Researcher: The target is a WXG100 family type VII secretion target from Micrococcales.

Target sequence: MSNVLGMDIAAARDLVRVMNVDADSITQITSRLTQQLQSTPWYGPDAQRFNADWTGQYVPALQRVVEALQANAAALAQQADDQETASS

Starting minibinder: QNEEIAEDLEEYAEGVAEIIDAMFKLIEPVEKSGDDPEAAEKLIKKLRAAAKLLKKVYEEILEAAKAQ

In silico complex, binder last:
């Protein structure tokens, strides 16, 4: 019932939590893999190409997803707070 | 609002999926390339683990988009 009608404040706050957890997960995965690439003796043209793409393209793309998740989580949290205030 | 959030989440999920695909394409070159097979094996395990975790994140974002 509550998950299909208007804003379900509890469901919205659950989504906020999920988005923030997922943003943190992406950040940790990105950091760990960057560290492993730096510490792995993997050489040659394929290694050079992937390392360039990883640092120049994929990391920034993942960081934009992280920032977008965090921004959407913050906006939704504000909407949930506003809705709760309007309802009290 | 909910429609706008759903569209945004779908875009984010697509971005994550593209990165996952790129990571899987890396496994074969790493497997064939190393001076140090033990270090290469560790990197491959980390790539597979990272891709699996990103896939779970992708699925959660996509499910959240569909629930909106």
């Amino acid at each position: 019932m509550s998950n299909v009608l208007g804003m379900d404040i509890a469901a919205a706050r659950d989504l906020v939590r999920v988005m923030n957890v997922d943003a943190d997960s992406i950040t940790q995965i990105t950091s760990r893999l960057t560290q492993q690439l730096q510490s792995t003796p993997w050489y040659g043209p394929d290694a050079q190409r992937f390392n360039a793409d990883w640092t120049g393209q994929y990391v920034p793309a993942l960081q934009r997803v992280v920032e977008a998740l965090q921004a959407n989580a913050a906006a939704l949290a504000q909407q949930a707070d506003d809705q709760e205030t309007a309802s009290s | 609002q909910n429609e706008e959030i759903a569209e945004d989440l779908e875009e984010y999920a697509e971005g994550v999926a593209e990165i996952i695909d790129a990571m899987f394409k890396l496994i074969e070159p790493v497997e064939k390339s190393g001076d140090d097979p033990e270090a290469a094996e560790k990197l491959i395990k980390k790539l597979r683990a990272a891709a699996k975790l990103l896939k779970k994140v992708y699925e959660e974002i996509l499910e959240a988009a569909k629930a909106q």

Modeller: Every structure and outcome here is predicted, with no input from binding measurements.

Researcher: What does I19→L + L54→I + I61→L do? Binder I19 rests on target Y58 and L62, L54 on target I29, and I61 grazes target D22 and L69.

Modeller: The modelled interface deteriorates sharply, leaving no reliable placement. All three positions stay hydrophobic, so side-chain shape probably matters.

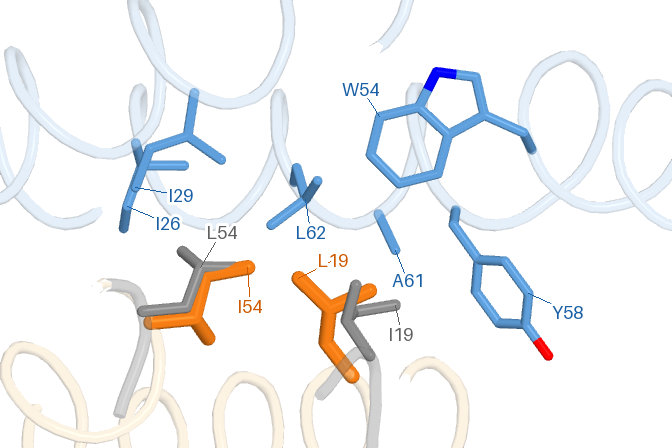
I19→L and L54→I near target I29, Y58 and L62, with old side chains gray, new ones orange and target residues blue. Dashes in these pictures mark polar contacts in a single prediction; the description keeps to bonds found in a majority of the models.

Researcher: And L26→I + V30→Y + S33→L? All three first-helix residues meet target W42, S33 by a hydrogen bond, and L26 also touches target F50.

Modeller: There is a large deterioration, and the binder's position becomes uncertain. Crowding around W42 or losing serine's hydroxyl could be responsible.

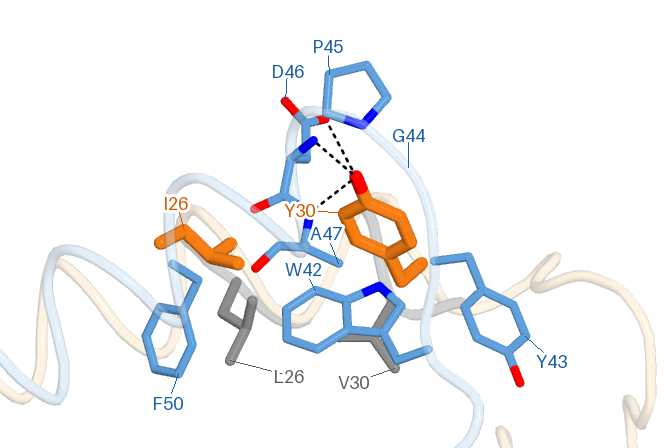
V30→Y and L26→I beside target W42, D46 and F50.

Researcher: What about L9→M + I19→L? Binder L9 lies against target M19, and I19 against target Y58 and L62.

Modeller: The interface deteriorates greatly, with no dependable arrangement. Both mutants containing I19→L fare poorly, which casts suspicion on that replacement without isolating it.

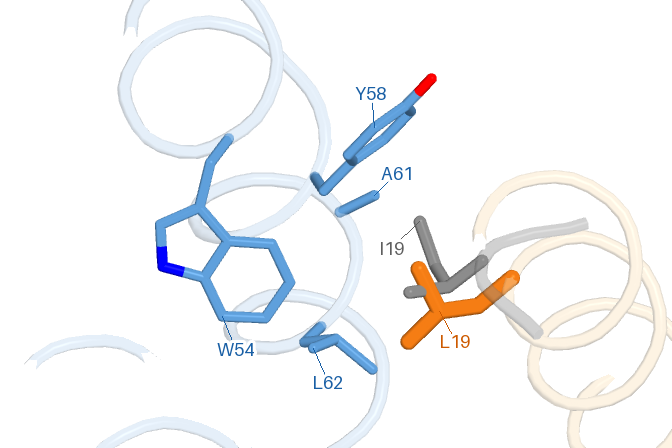
I19→L near target W54, Y58 and L62.

Researcher: In the second helix, A50 brushes target I29, and E60 presses against the similarly charged target D22. How does A50→G + E60→A fare?

Modeller: It deteriorates badly, and no clear binding mode emerges. Any relief of repulsion may be outweighed by lost packing or by glycine loosening the helix.

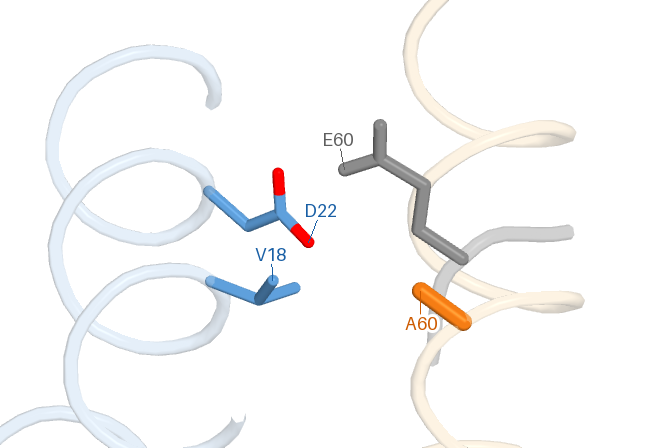
E60→A opposite target V18 and D22.

Researcher: Take L54→G + Q68→M. Binder L54 sits on target I29, while the terminal Q68 hardly reaches target L15.

Modeller: The modelled interface deteriorates. M68 settles on L15, and binder Y12, M23 and L53 gain target V65, W54 and S25 respectively, but G54 only skims I29. Losing leucine's bulk and helix support probably costs more than those contacts return.

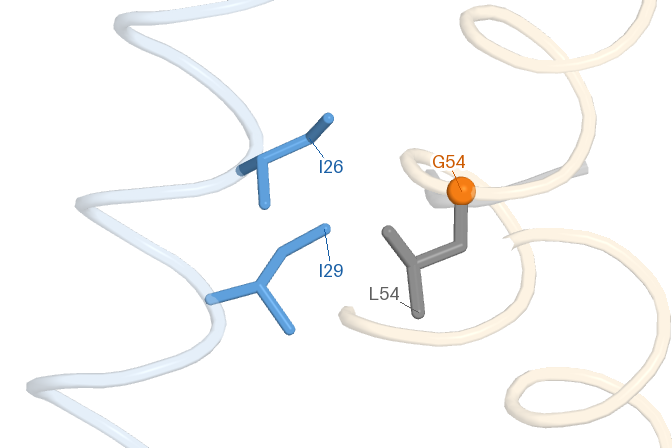
L54→G beside target I26 and I29.

Researcher: What of D35→N + L54→K + E60→K? The original residues touch target Y43, I29 and D22 respectively.

Modeller: A steep deterioration follows, without a trustworthy complex. Lysine might suit the acidic D22, but at position 54 it would put a charge against hydrophobic I29.

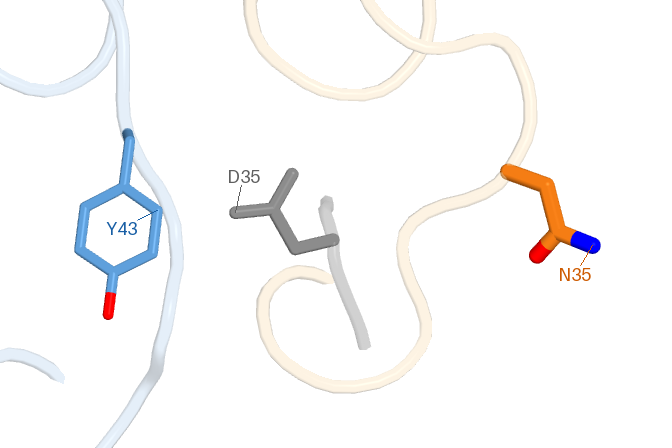
D35→N near target Y43, with the mutant laid onto the earlier design's pose.

Researcher: And L9→F + L43→V + E60→Y? Binder L9 meets target M19, L43 target L37 and T40, and E60 target D22.

Modeller: The interface deteriorates severely, and the docking is unresolved. The rings may be too bulky, or valine too short to fill leucine's place.

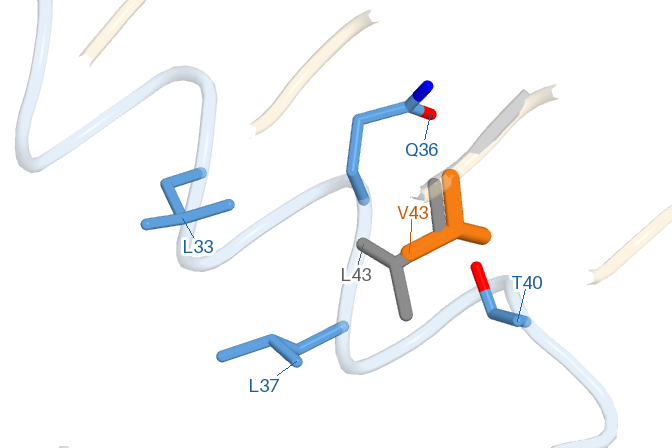
L43→V near target L37 and T40, with the mutant superimposed on the earlier design's pose.

Researcher: Binder I5 leans on target L76, D36 grazes target P41, and K42 has no steady partner. What happens with I5→Q + D36→N + K42→S?

Modeller: It deteriorates markedly. N36 still grazes P41, S42 hydrogen-bonds to target Q36, and some packing appears elsewhere, but Q5 only brushes target N72 and A75. Binder Y12 loses target L69 and its hydrogen bond to N72, and D35 loses target Y43. Giving up the hydrophobic contact with L76 is one plausible cause.

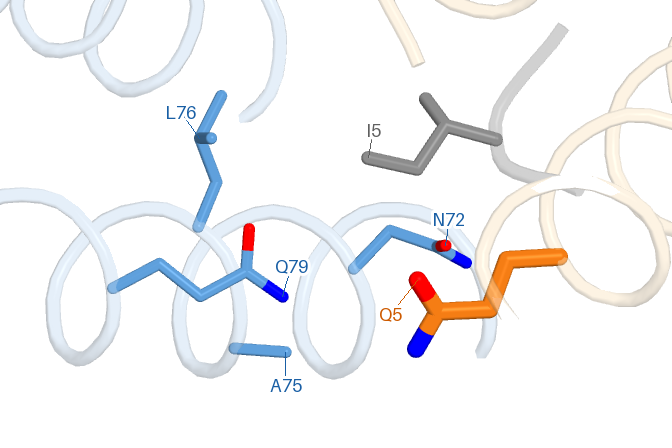
I5→Q near target N72, A75 and L76.

Researcher: What does I19→D do alone, where isoleucine meets target Y58 and L62?

Modeller: The modelled interface deteriorates drastically, and the binder cannot be placed reliably. This patch probably needs a hydrophobic partner, since burying an unpaired carboxylate is costly.

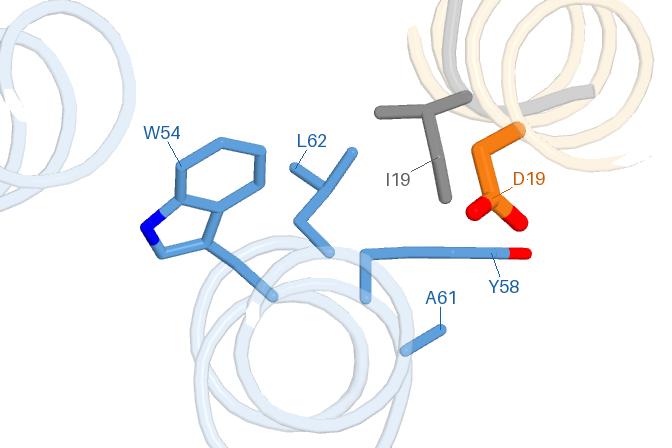
I19→D facing target Y58, A61 and L62.

Researcher: Consider A39→L + I61→F. Binder A39 sits against target P41, and I61 lightly touches target D22 and L69.

Modeller: The deterioration is large, with no convincing docked structure. Both replacements add bulk, perhaps more than there is room for.

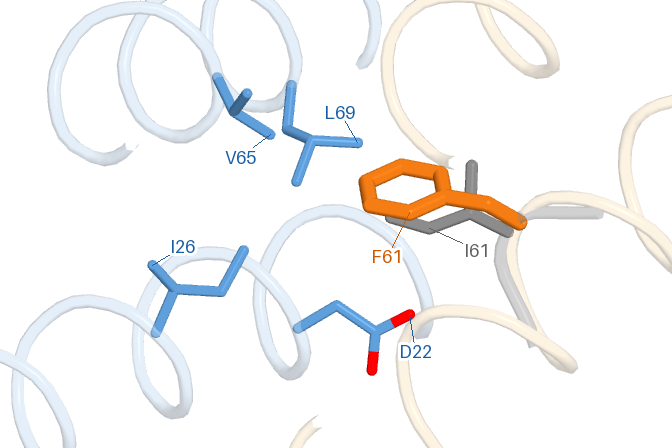
I61→F near target D22, V65 and L69, with the mutant overlaid on the earlier design's pose.

Researcher: How about L43→F + K46→I + A64→F? Binder L43 contacts target L37 and T40, K46 lies along target Q36, and A64 skims target L15.

Modeller: The interface deteriorates heavily and its geometry is uncertain. The rings may crowd it, and isoleucine may suit polar Q36 poorly. The starting sequence remains the best design so far.

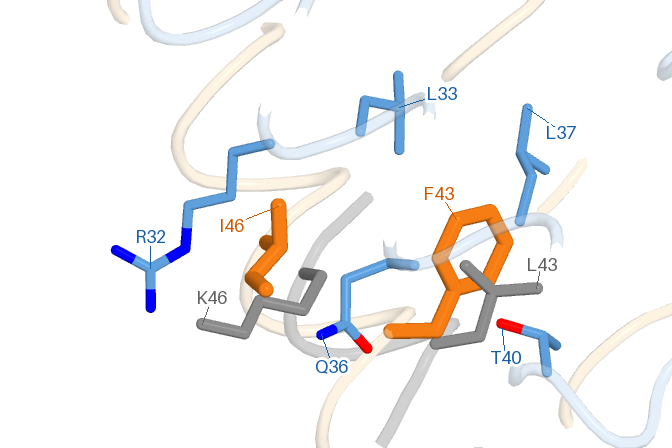
L43→F and K46→I opposite target Q36, L37 and T40.

Researcher: Binder Y12 covers target A68, L69 and N72, and hydrogen-bonds to N72. What comes of Y12→A?

Modeller: The modelled interface improves, making this the best design so far. A12 only brushes target V65 and A68, but binder D8 now rests on N72 and hydrogen-bonds to it, while binder N2 hydrogen-bonds to target Q79. Removing the ring probably lets the start of the helix settle more favorably, so even a well-connected residue can be in the way.

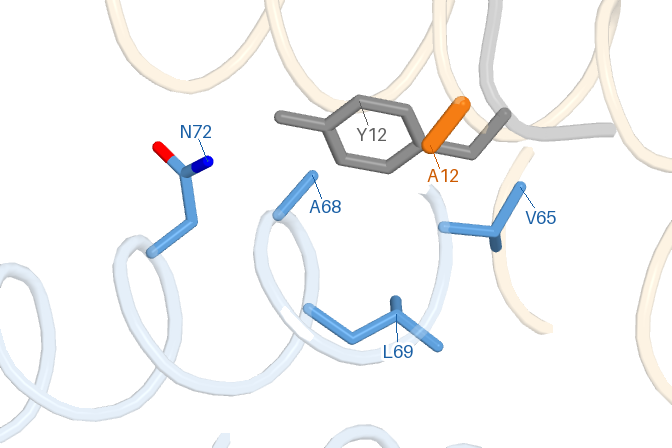
Y12→A beside target V65, A68, L69 and N72.

Researcher: With A12 carried forward, what about D8→S + L43→F + I61→M? D8 bonds to target N72, L43 now meets target L37, W42 and F50, and I61 target L69.

Modeller: It deteriorates substantially. S8 keeps the hydrogen bond but loses its packing, F43 trades W42 for target L33 and Q36, and M61 stays on L69. With others gained elsewhere, the contacts do not readily explain so large a decline.

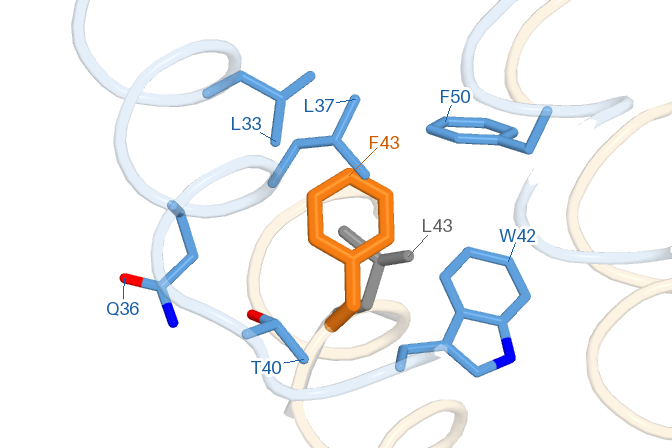
L43→F among target L33, Q36, L37, W42 and F50.

Researcher: And I19→K + D35→Y? Here I19 rests on target A61 and L62, and the loop residue D35 grazes target G44 and P45.

Modeller: The interface deteriorates sharply, with no settled orientation. As with aspartate, a charge at position 19 probably conflicts with the hydrophobic patch, though tyrosine may contribute.

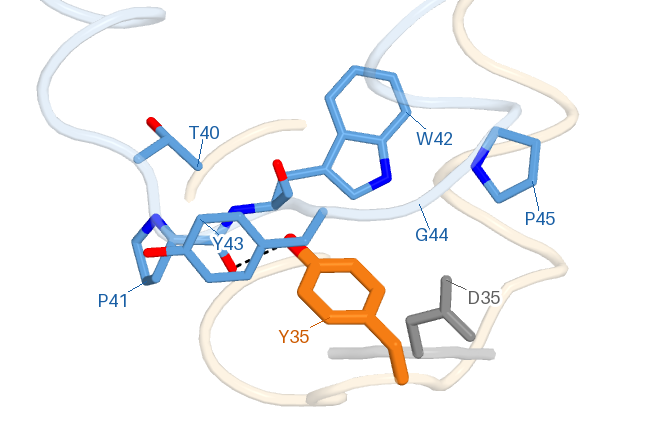
D35→Y beside the target loop from T40 to P45.

Researcher: What follows from D8→E + A50→V + A67→G? Binder D8 bonds to target N72, A50 sits on target L33, and A67 just reaches target L15.

Modeller: A severe deterioration, leaving the binding mode in doubt. Valine may crowd L33, and both it and glycine favor helices less than alanine does.

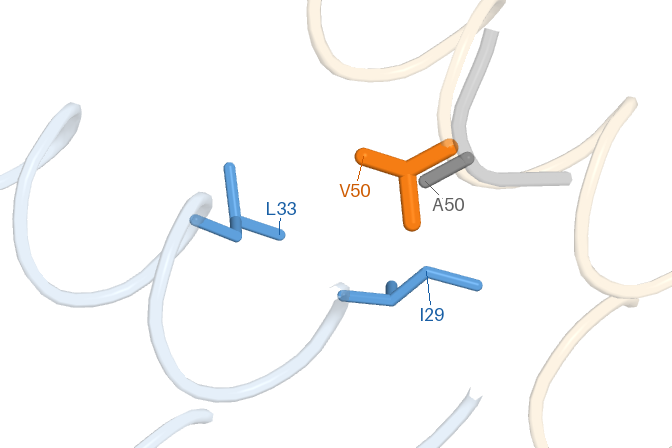
A50→V facing target I29 and L33.

Researcher: Binder N2 hydrogen-bonds to target Q79. How does N2→L fare?

Modeller: The modelled interface deteriorates greatly. The binder shifts, L2 merely brushes target S2, and packing is lost between D8 and target N72 and between L43 and target W42. Leucine's side chain cannot make the hydrogen bond, which probably helps align the binder.

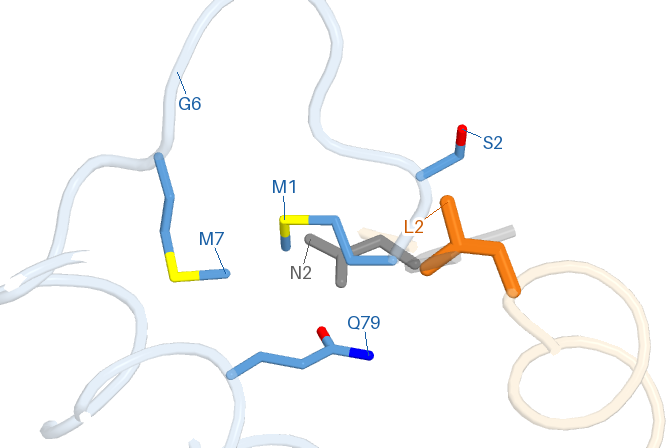
N2→L near target S2, M7 and Q79.

Researcher: What about V30→I + V57→I? Binder V30 touches target W42, and V57 target D22 and I26.

Modeller: This mutant improves the interface and becomes the best design so far. The partners stay the same, so the extra carbon at one or both sites may fill space better while preserving valine's branching near the backbone.

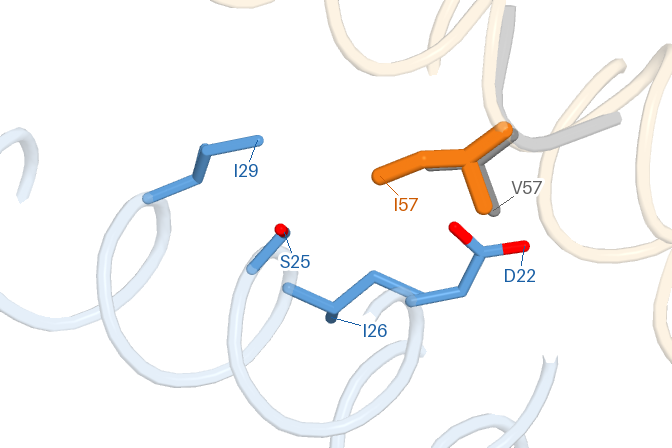
V57→I against target D22 and I26.

Researcher: Keeping those isoleucines, what does M23→L + A40→M + K46→E do? M23 currently meets target W54, A40 has no consistent partner, and K46 lies along target Q36.

Modeller: The modelled interface improves, and all three are kept. L23 rests on target L33, M40 reaches target W42, and E46 retains Q36 while forming a salt bridge with target R32. Binder I19 exchanges target A61 for Y58, and binder L47 leaves L33. Charge pairing and fuller coverage of the tryptophan are plausible reasons, but neither is isolated.

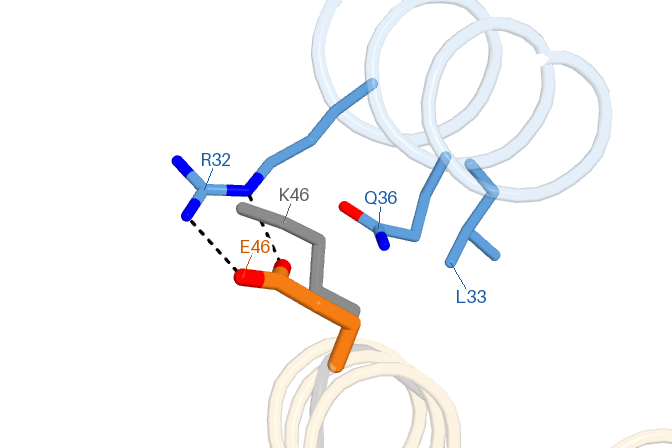
K46→E near target R32, L33 and Q36.

Researcher: Which design is best overall?

Modeller: The one carrying Y12→A + M23→L + V30→I + A40→M + K46→E + V57→I. Its interface is confidently predicted and greatly improved over the start.

Final sequence: QNEEIAEDLEEAAEGVAEIIDALFKLIEPIEKSGDDPEAMEKLIKELRAAAKLLKKIYEEILEAAKAQ

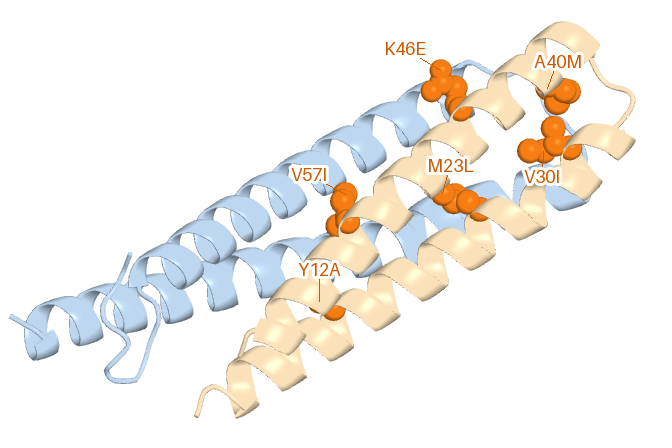
The final complex, with the target pale blue, the binder pale orange and side chains that differ from the start as orange spheres.

Researcher: What does this target want from a binder?

Modeller: The predictions favor a closely fitted hydrophobic face. Binder I19 covers target Y58 and L62, while L26, I30 and M40 surround target W42. Binder L23, L43, L54 and I57 follow the target helix along L33, L37, I29 and I26, and I5 meets target L76. Polar contacts complete the fit: N2 with target Q79, D8 with target N72, and an acid at 46 opposite target R32. At binder position 12, small alanine is preferred to tyrosine.

The clearest things to avoid are a charge at binder position 19 and losing the hydrogen-bonding side chain at 2. Added aromatic bulk, helical glycines and leucine at 19 also look unfavorable, though they appear only alongside other replacements.